Side-chain replacements in a minibinder against the UPF0102 protein DR_2282

The binder covers one face of a helix in DR_2282, the loop and strand that follow it, and the end of the chain. This surface mixes hydrophobic, polar and charged side chains.

Target sequence: MPTSRPRGIHQGAAAEARAAAHLESLGREIVRRNYRIPGGEIDLVSREPGGTLVFTEVRQRRQARYGSALDSVTPRKLALMHRAALEYLTRECGRDDLPCRLEVLTIEGEADTGELRLLAVEG

Starting minibinder, 83 residues: LSLNDKDDEEDKGELPLQLGARKLRMIYEIVDNDSLSKEEKKEFLRKLKKKIKKKFKKIPKPNEKRQGKYLEDIVDSEIEKLN

Modelled complex:
Amino acid sequence: MPTSRPRGIHQGAAAEARAAAHLESLGREIVRRNYRIPGGEIDLVSREPGGTLVFTEVRQRRQARYGSALDSVTPRKLALMHRAALEYLTRECGRDDLPCRLEVLTIEGEADTGELRLLAVEG
Amino acid sequence: LSLNDKDDEEDKGELPLQLGARKLRMIYEIVDNDSLSKEEKKEFLRKLKKKIKKKFKKIPKPNEKRQGKYLEDIVDSEIEKLN
Repeated sequence: MPTSRPRGIHQGAAAEARAAAHLESLGREIVRRNYRIPGGEIDLVSREPGGTLVFTEVRQRRQARYGSALDSVTPRKLALMHRAALEYLTRECGRDDLPCRLEVLTIEGEADTGELRLLAVEG
Repeated sequence: LSLNDKDDEEDKGELPLQLGARKLRMIYEIVDNDSLSKEEKKEFLRKLKKKIKKKFKKIPKPNEKRQGKYLEDIVDSEIEKLN
């Protein structure tokens, strides 16, 4: 039984690449990919044209689109996203007054053809 | 005046991330202050930890509230590095 399937590179790489391209098509700039700290991780960090930073978790799923999209982000995952966002704002931006938000991008189906949705995450 | 701690407590929408980032920045400003002795850094960090605990106790949303604990753990780690 294989137990060493690579994470990140094989799993989600196509989904993350498509997600990044989609965010760019909305006019955003991708400013960081796969930002990691001890106890935290963000798949994509983007900046909207107005300067707002958006911290995006990318998830690929097969569930119905009426399903609770926010249920795909557990309280634990949300905490990990918050930690990484705090460190990014502090270490990479050097500011604490930037408008910012958390976001989930879901792909329903195959990475390259599945339906993309953007969902706001409230803390 | 607009620079006091009172202005930092007025949240408008997505402000919990900004509050957390401000506190984290204050932690690193203490740690990186070459004009402070190790003992002065520890004292300031202990005071900041207490302020973080008080501020985040008031936050109702659980994930935002958990930011406070994370920041406290960072303070403890930085104090230990100074020992």

All structures and binding effects here come from prediction, not measurement. Each candidate is compared with the parent, the best design so far, and its replacements carry forward only if it becomes the parent. Residues belong to the binder unless marked as the target's.

Problem: What is the expected effect of leucine in place of Arg66 and methionine in place of Tyr70? On helix 4, Arg66 grazes target Pro75, while Tyr70 lies against target Arg83 and Leu86 and hydrogen-bonds to target Glu87.

Solution: The pair is expected to enhance binding, and this candidate becomes the parent. Leu66 meets target Leu78, and Met70 meets target His82 and Arg83. Target Arg83 also gains contact with Ile74 and takes over Tyr28's hydrogen bond from target Arg91. Better nonpolar packing is plausible, though neither replacement can be credited alone.

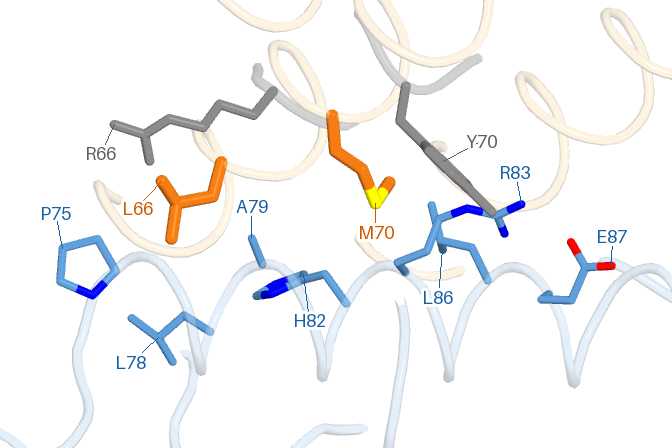
Leu66 and Met70 near target Leu78, His82 and Arg83, with old side chains gray, new ones orange and target residues blue. Throughout, dashed lines are the polar contacts of just the one model drawn; the text goes by what most predictions agree on, which may be fewer bonds.

Problem: True or false: phenylalanine in place of Arg25, which forms a salt bridge from helix 2 to target Asp96, would boost affinity.

Solution: False; predicted affinity falls sharply. No reliable binding arrangement emerges, perhaps because an uncharged ring cannot pair with aspartate.

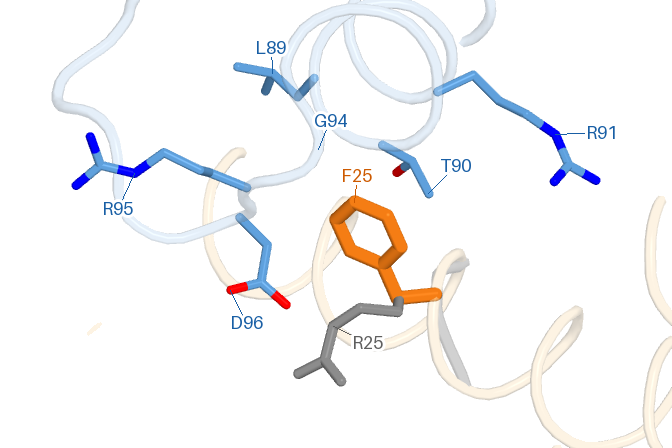
Phenylalanine in place of Arg25, overlaid on the parent's pose near target Asp96.

Problem: Evaluate tryptophan in place of Met70, which rests on target His82 and Arg83: better binder, worse binder, or equivalent?

Solution: A far worse binder is predicted. Its placement is uncertain, but the rigid double ring may not fit where flexible methionine does.

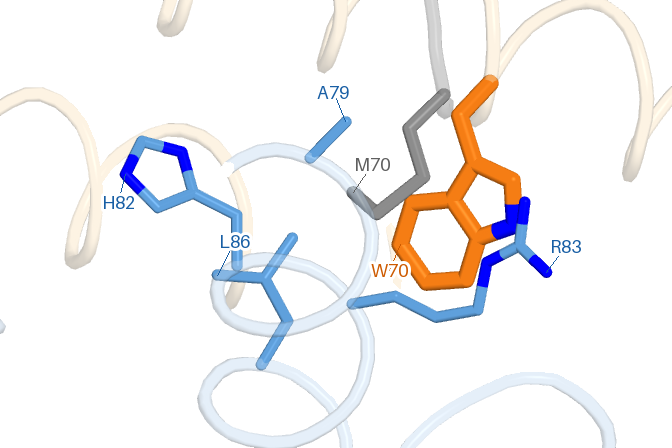
Tryptophan in place of Met70, beside target His82 and Arg83.

Problem: How is valine in place of Leu71, a helix 4 contact with target Leu86, expected to affect binding?

Solution: Essentially no effect is expected. The shorter valine hardly reaches target Leu86, while Leu15 picks up target Pro99. The loss seems minor or offset.

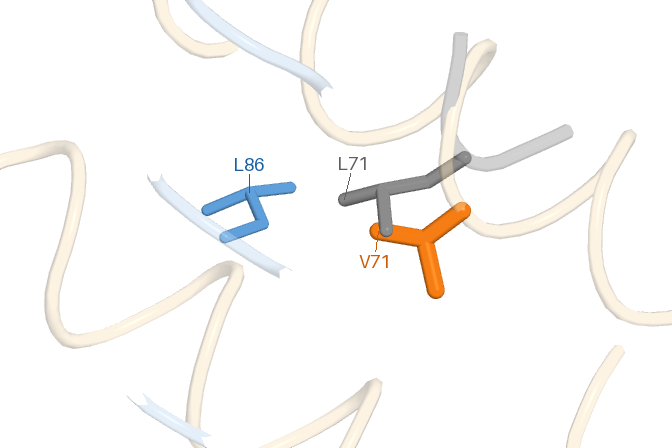
Valine in place of Leu71, with target Leu86.

Problem: True or false: lysine in place of Ile74, on helix 4 against target Arg83, would raise affinity.

Solution: False; computed affinity goes down. Lysine brings a positive charge close to that arginine, probably trading packing for repulsion.

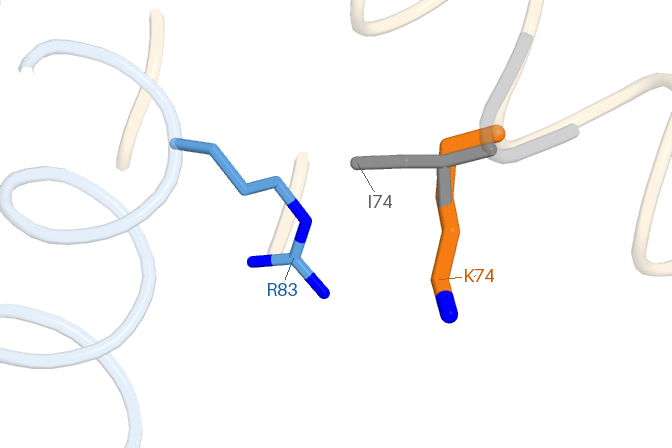
Lysine in place of Ile74, with target Arg83.

Problem: Evaluate aspartate in place of Tyr28 together with tyrosine in place of Lys61. Tyr28, on helix 2, hydrogen-bonds to target Arg83 and Glu87 and lies against target Glu87, Thr90 and Arg91. Lys61, in a loop, brushes target Gly123.

Solution: A much worse binder is predicted, with no dependable docking. Losing the ring and adding an acid near target Glu87 could be responsible, but this candidate does not separate the two replacements.

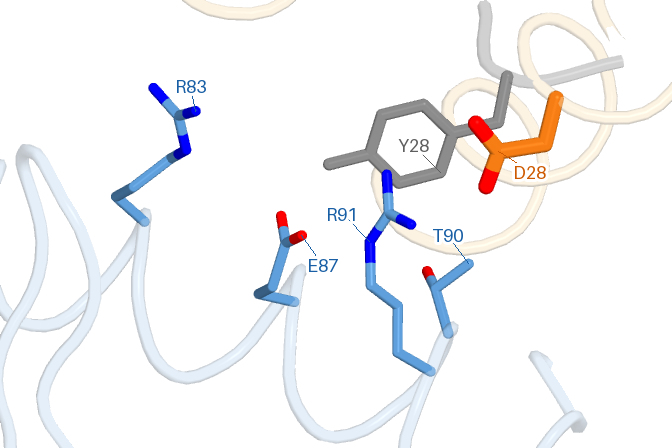
Aspartate in place of Tyr28, with target Arg83, Glu87, Thr90 and Arg91.

Problem: What is the expected effect of glutamate alone in place of Tyr28, which has those same contacts?

Solution: It is expected to diminish binding greatly. The complex cannot be modelled with confidence, which suggests that an acid is a poor substitute for tyrosine's ring and hydroxyl even with Lys61 intact.

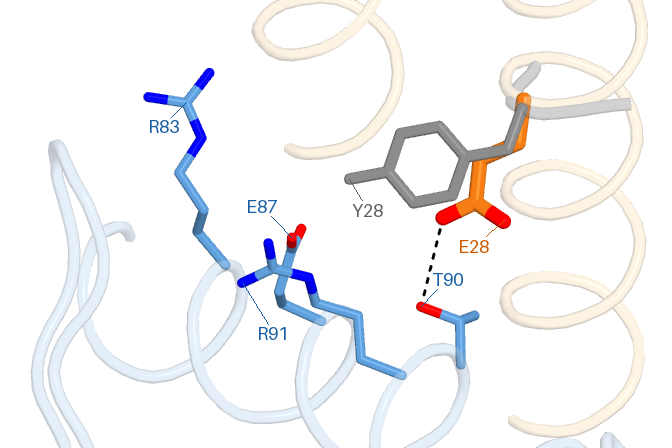
Glutamate in place of Tyr28, near target Arg83 and Glu87.

Problem: True or false: tyrosine in place of Leu66, which touches target Leu78, would strengthen binding.

Solution: False; predicted binding weakens. Tyrosine keeps target Leu78 and adds target Pro75, so the contacts do not explain the decline.

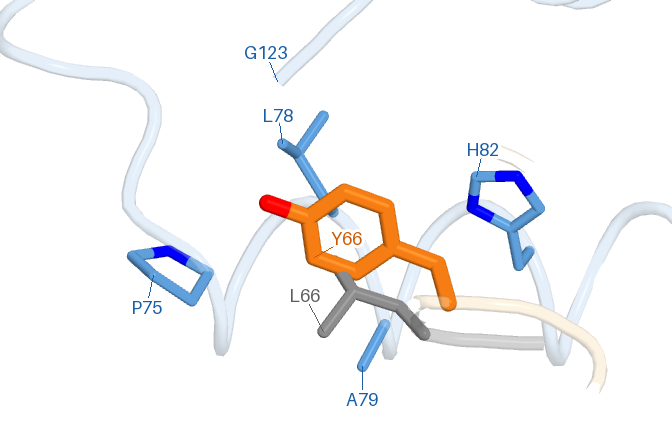
Tyrosine in place of Leu66, with target Pro75 and Leu78.

Problem: Evaluate histidine in place of Leu17, which reaches from helix 2 to target Cys100, Arg101 and Leu102: better, worse, or equivalent?

Solution: Far worse, by prediction, and without a trustworthy bound structure. A polar ring probably suits this largely hydrophobic patch poorly.

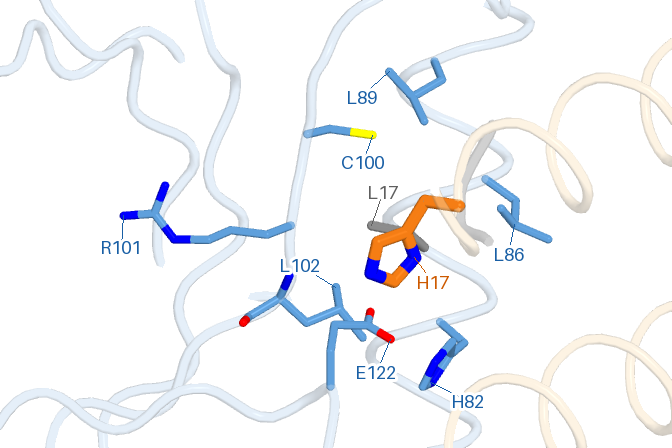
Histidine in place of Leu17, overlaid on the parent's pose near target Cys100 and Leu102.

Problem: What is expected from glutamate in place of Gly20, a helix 2 residue in faint contact with target Leu86?

Solution: Binding is expected to diminish. Glu20 hydrogen-bonds to target His82, and both it and Leu17 settle against target Leu86. The cost of partly burying a charge may outweigh these gains.

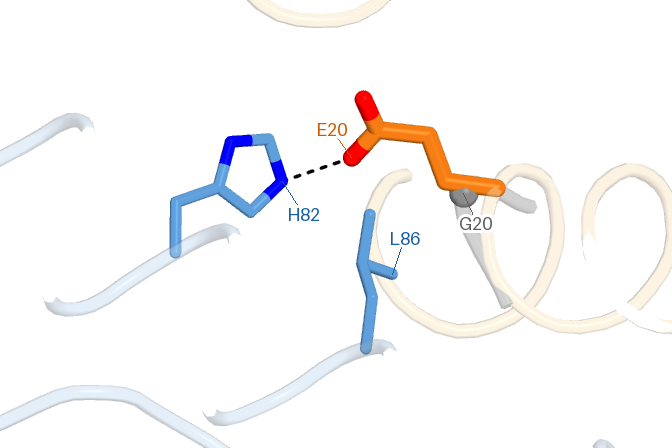
Glutamate in place of Gly20, with target His82 and Leu86.

Problem: True or false: isoleucine in place of Gln67, on helix 4 against target His82, would boost affinity.

Solution: True, predicted affinity goes up, and this candidate becomes the parent. Ile67 touches target His82 and Leu86, and Leu66 also reaches that histidine, though Ala21 loses target Asp96. A branched hydrocarbon likely suits the target's leucine better than an amide does.

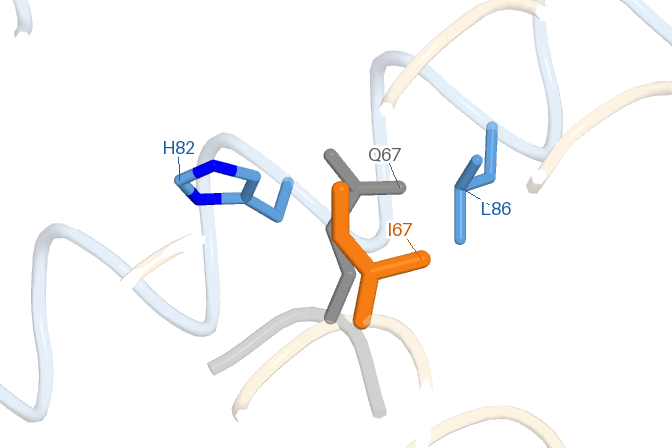
Isoleucine in place of Gln67, with target His82 and Leu86.

Problem: Evaluate alanine in place of Leu17 plus asparagine in place of Gln18. In this parent, Leu17 contacts target Ala85, Leu86 and Cys100 through Leu102, while Gln18 hydrogen-bonds to the backbone of target Asp97 and Leu98.

Solution: The computed result is a far worse binder with no well-defined position. Both side chains are shorter and may fall short of their partners, but their separate effects are unknown.

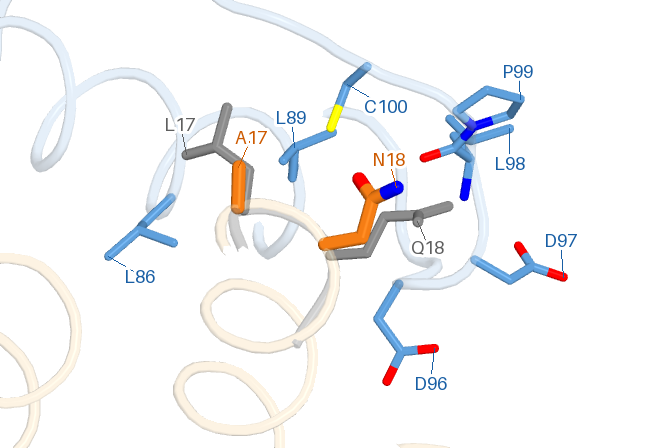
Ala17 and Asn18, overlaid on the parent's pose near target Asp97, Leu98 and Cys100.

Problem: What is the expected effect of glutamate in place of Tyr28 with methionine in place of Asn63? Tyr28 engages target Glu87, Thr90 and Arg91. Asn63, on helix 4, touches target His82, Glu122 and Gly123 and hydrogen-bonds to the backbone of target Glu122.

Solution: Binding is expected to drop steeply, and the modelled arrangement is unreliable. Glu28 alone has a similar outcome in the earlier parent, so little can be inferred about methionine.

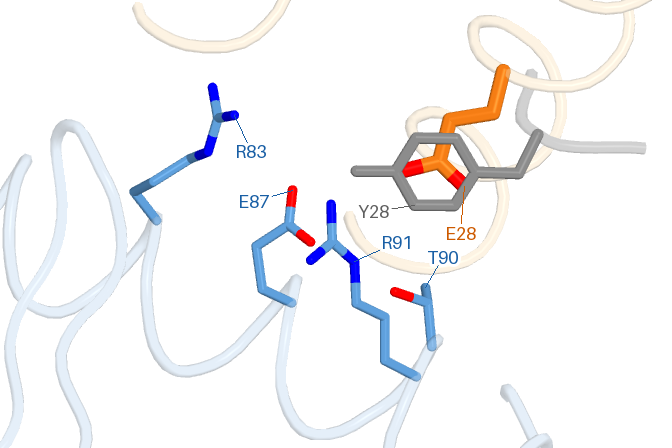
Glutamate in place of Tyr28, near target Glu87, Thr90 and Arg91.

Problem: True or false: glutamate in place of Asp32, a helix 2 residue without a consistent target contact, would raise affinity.

Solution: True, modelled affinity rises, making this the parent. Glu32 forms a salt bridge with target Arg91, presumably because the extra methylene brings its charge within reach.

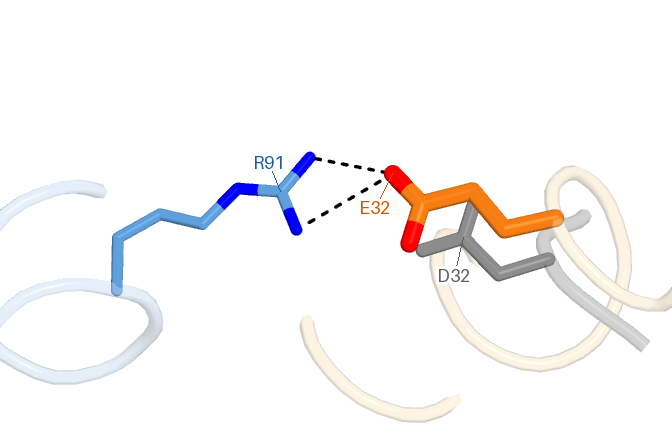
Glutamate in place of Asp32, with target Arg91.

Problem: Evaluate isoleucine in place of Leu17 with glutamate in place of Tyr28. Leu17 sits on target Leu86, Cys100 and Leu102, and Tyr28 engages target Arg83, Glu87, Thr90 and Arg91.

Solution: A far worse binder is predicted, and it docks differently. Ile17 now meets target Leu89, Thr90 and Asp96, while Glu28 pairs with target Arg83 but lies near the like charge of target Glu87. Glu28 could account for the loss, leaving isoleucine's own effect unresolved.

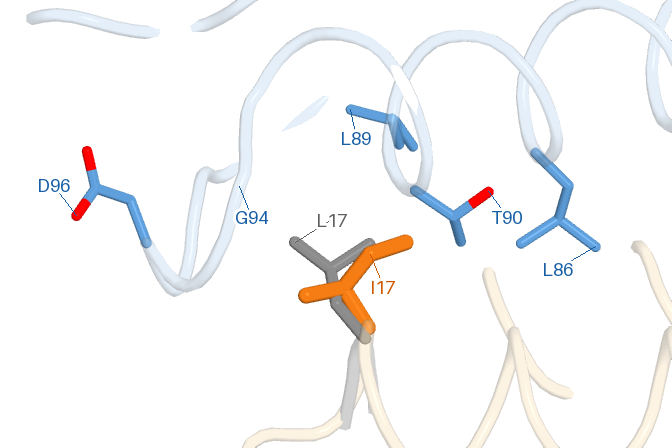
Isoleucine in place of Leu17 near target Leu89, Thr90 and Asp96, with the parent overlaid on the new pose.

Problem: How is leucine in place of Glu14, a loop residue with no lasting target contact, expected to affect binding?

Solution: No appreciable effect is expected. Leu14 only skims target Asp96 and Asp97, and Lys61 gains contact with target Gly123. Those acids probably offer leucine little to pack against.

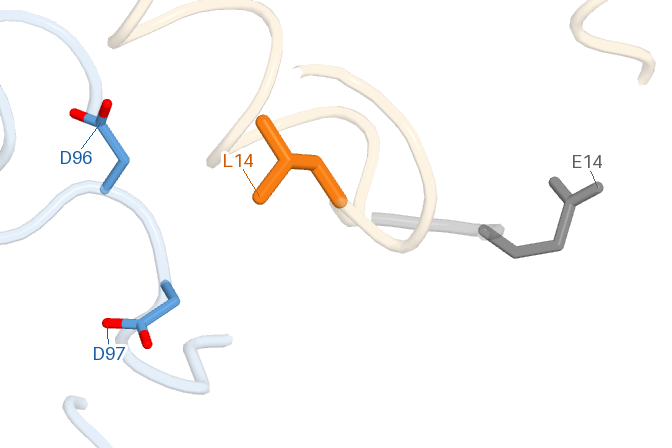
Leucine in place of Glu14 near target Asp96 and Asp97, with the parent overlaid on the new pose.

Problem: True or false: aspartate in place of Glu64, on helix 4 and without a stable target contact in this parent, would boost affinity.

Solution: True, predicted affinity goes up, and the replacement is kept. Asp64 and Lys61 meet target Gly123, and Asn63 hydrogen-bonds to the backbone of target Glu122 and Gly123, although Arg22 loses its salt bridge to target Asp96. The shorter side chain may let the target's tail settle closer.

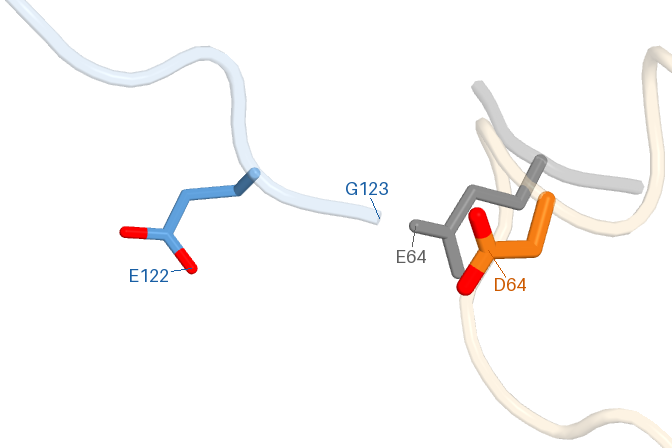
Aspartate in place of Glu64, with target Glu122 and Gly123.

This last candidate ranks highest in the series. It carries Glu32, Asp64, Leu66, Ile67 and Met70, has a confidently modelled interface, and is predicted to bind far better than the starting design.

Final sequence: LSLNDKDDEEDKGELPLQLGARKLRMIYEIVENDSLSKEEKKEFLRKLKKKIKKKFKKIPKPNDKLIGKMLEDIVDSEIEKLN

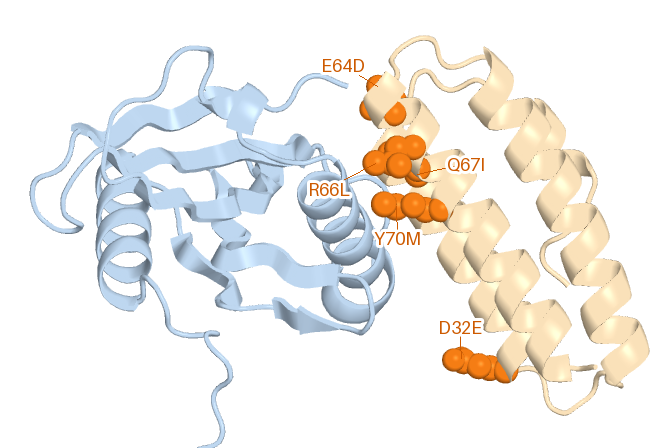
The final complex, with the target pale blue, the binder pale orange and side chains that differ from the start as orange spheres.

The predictions favor an interface carried by two helices. On helix 2, they favor leucine at 17 for the hydrophobic patch of target Leu86, Cys100 and Leu102, and glutamine at 18 to reach the target's loop backbone. Further along, they favor arginine at 25 for target Asp96, tyrosine at 28 for packing and hydrogen bonding around target Glu87, and glutamate at 32 for target Arg91.

On helix 4, they favor medium-sized nonpolar side chains at 66, 67, 70 and 74 along target Leu78, His82, Arg83 and Leu86, with short, polar Asn63 and Asp64 at the target's tail. Positions 14 and 71 tolerate the replacements tried. The predictions argue against histidine at 17, acids at 20 or 28, phenylalanine at 25, tyrosine at 66, tryptophan at 70 and a positive charge at 74.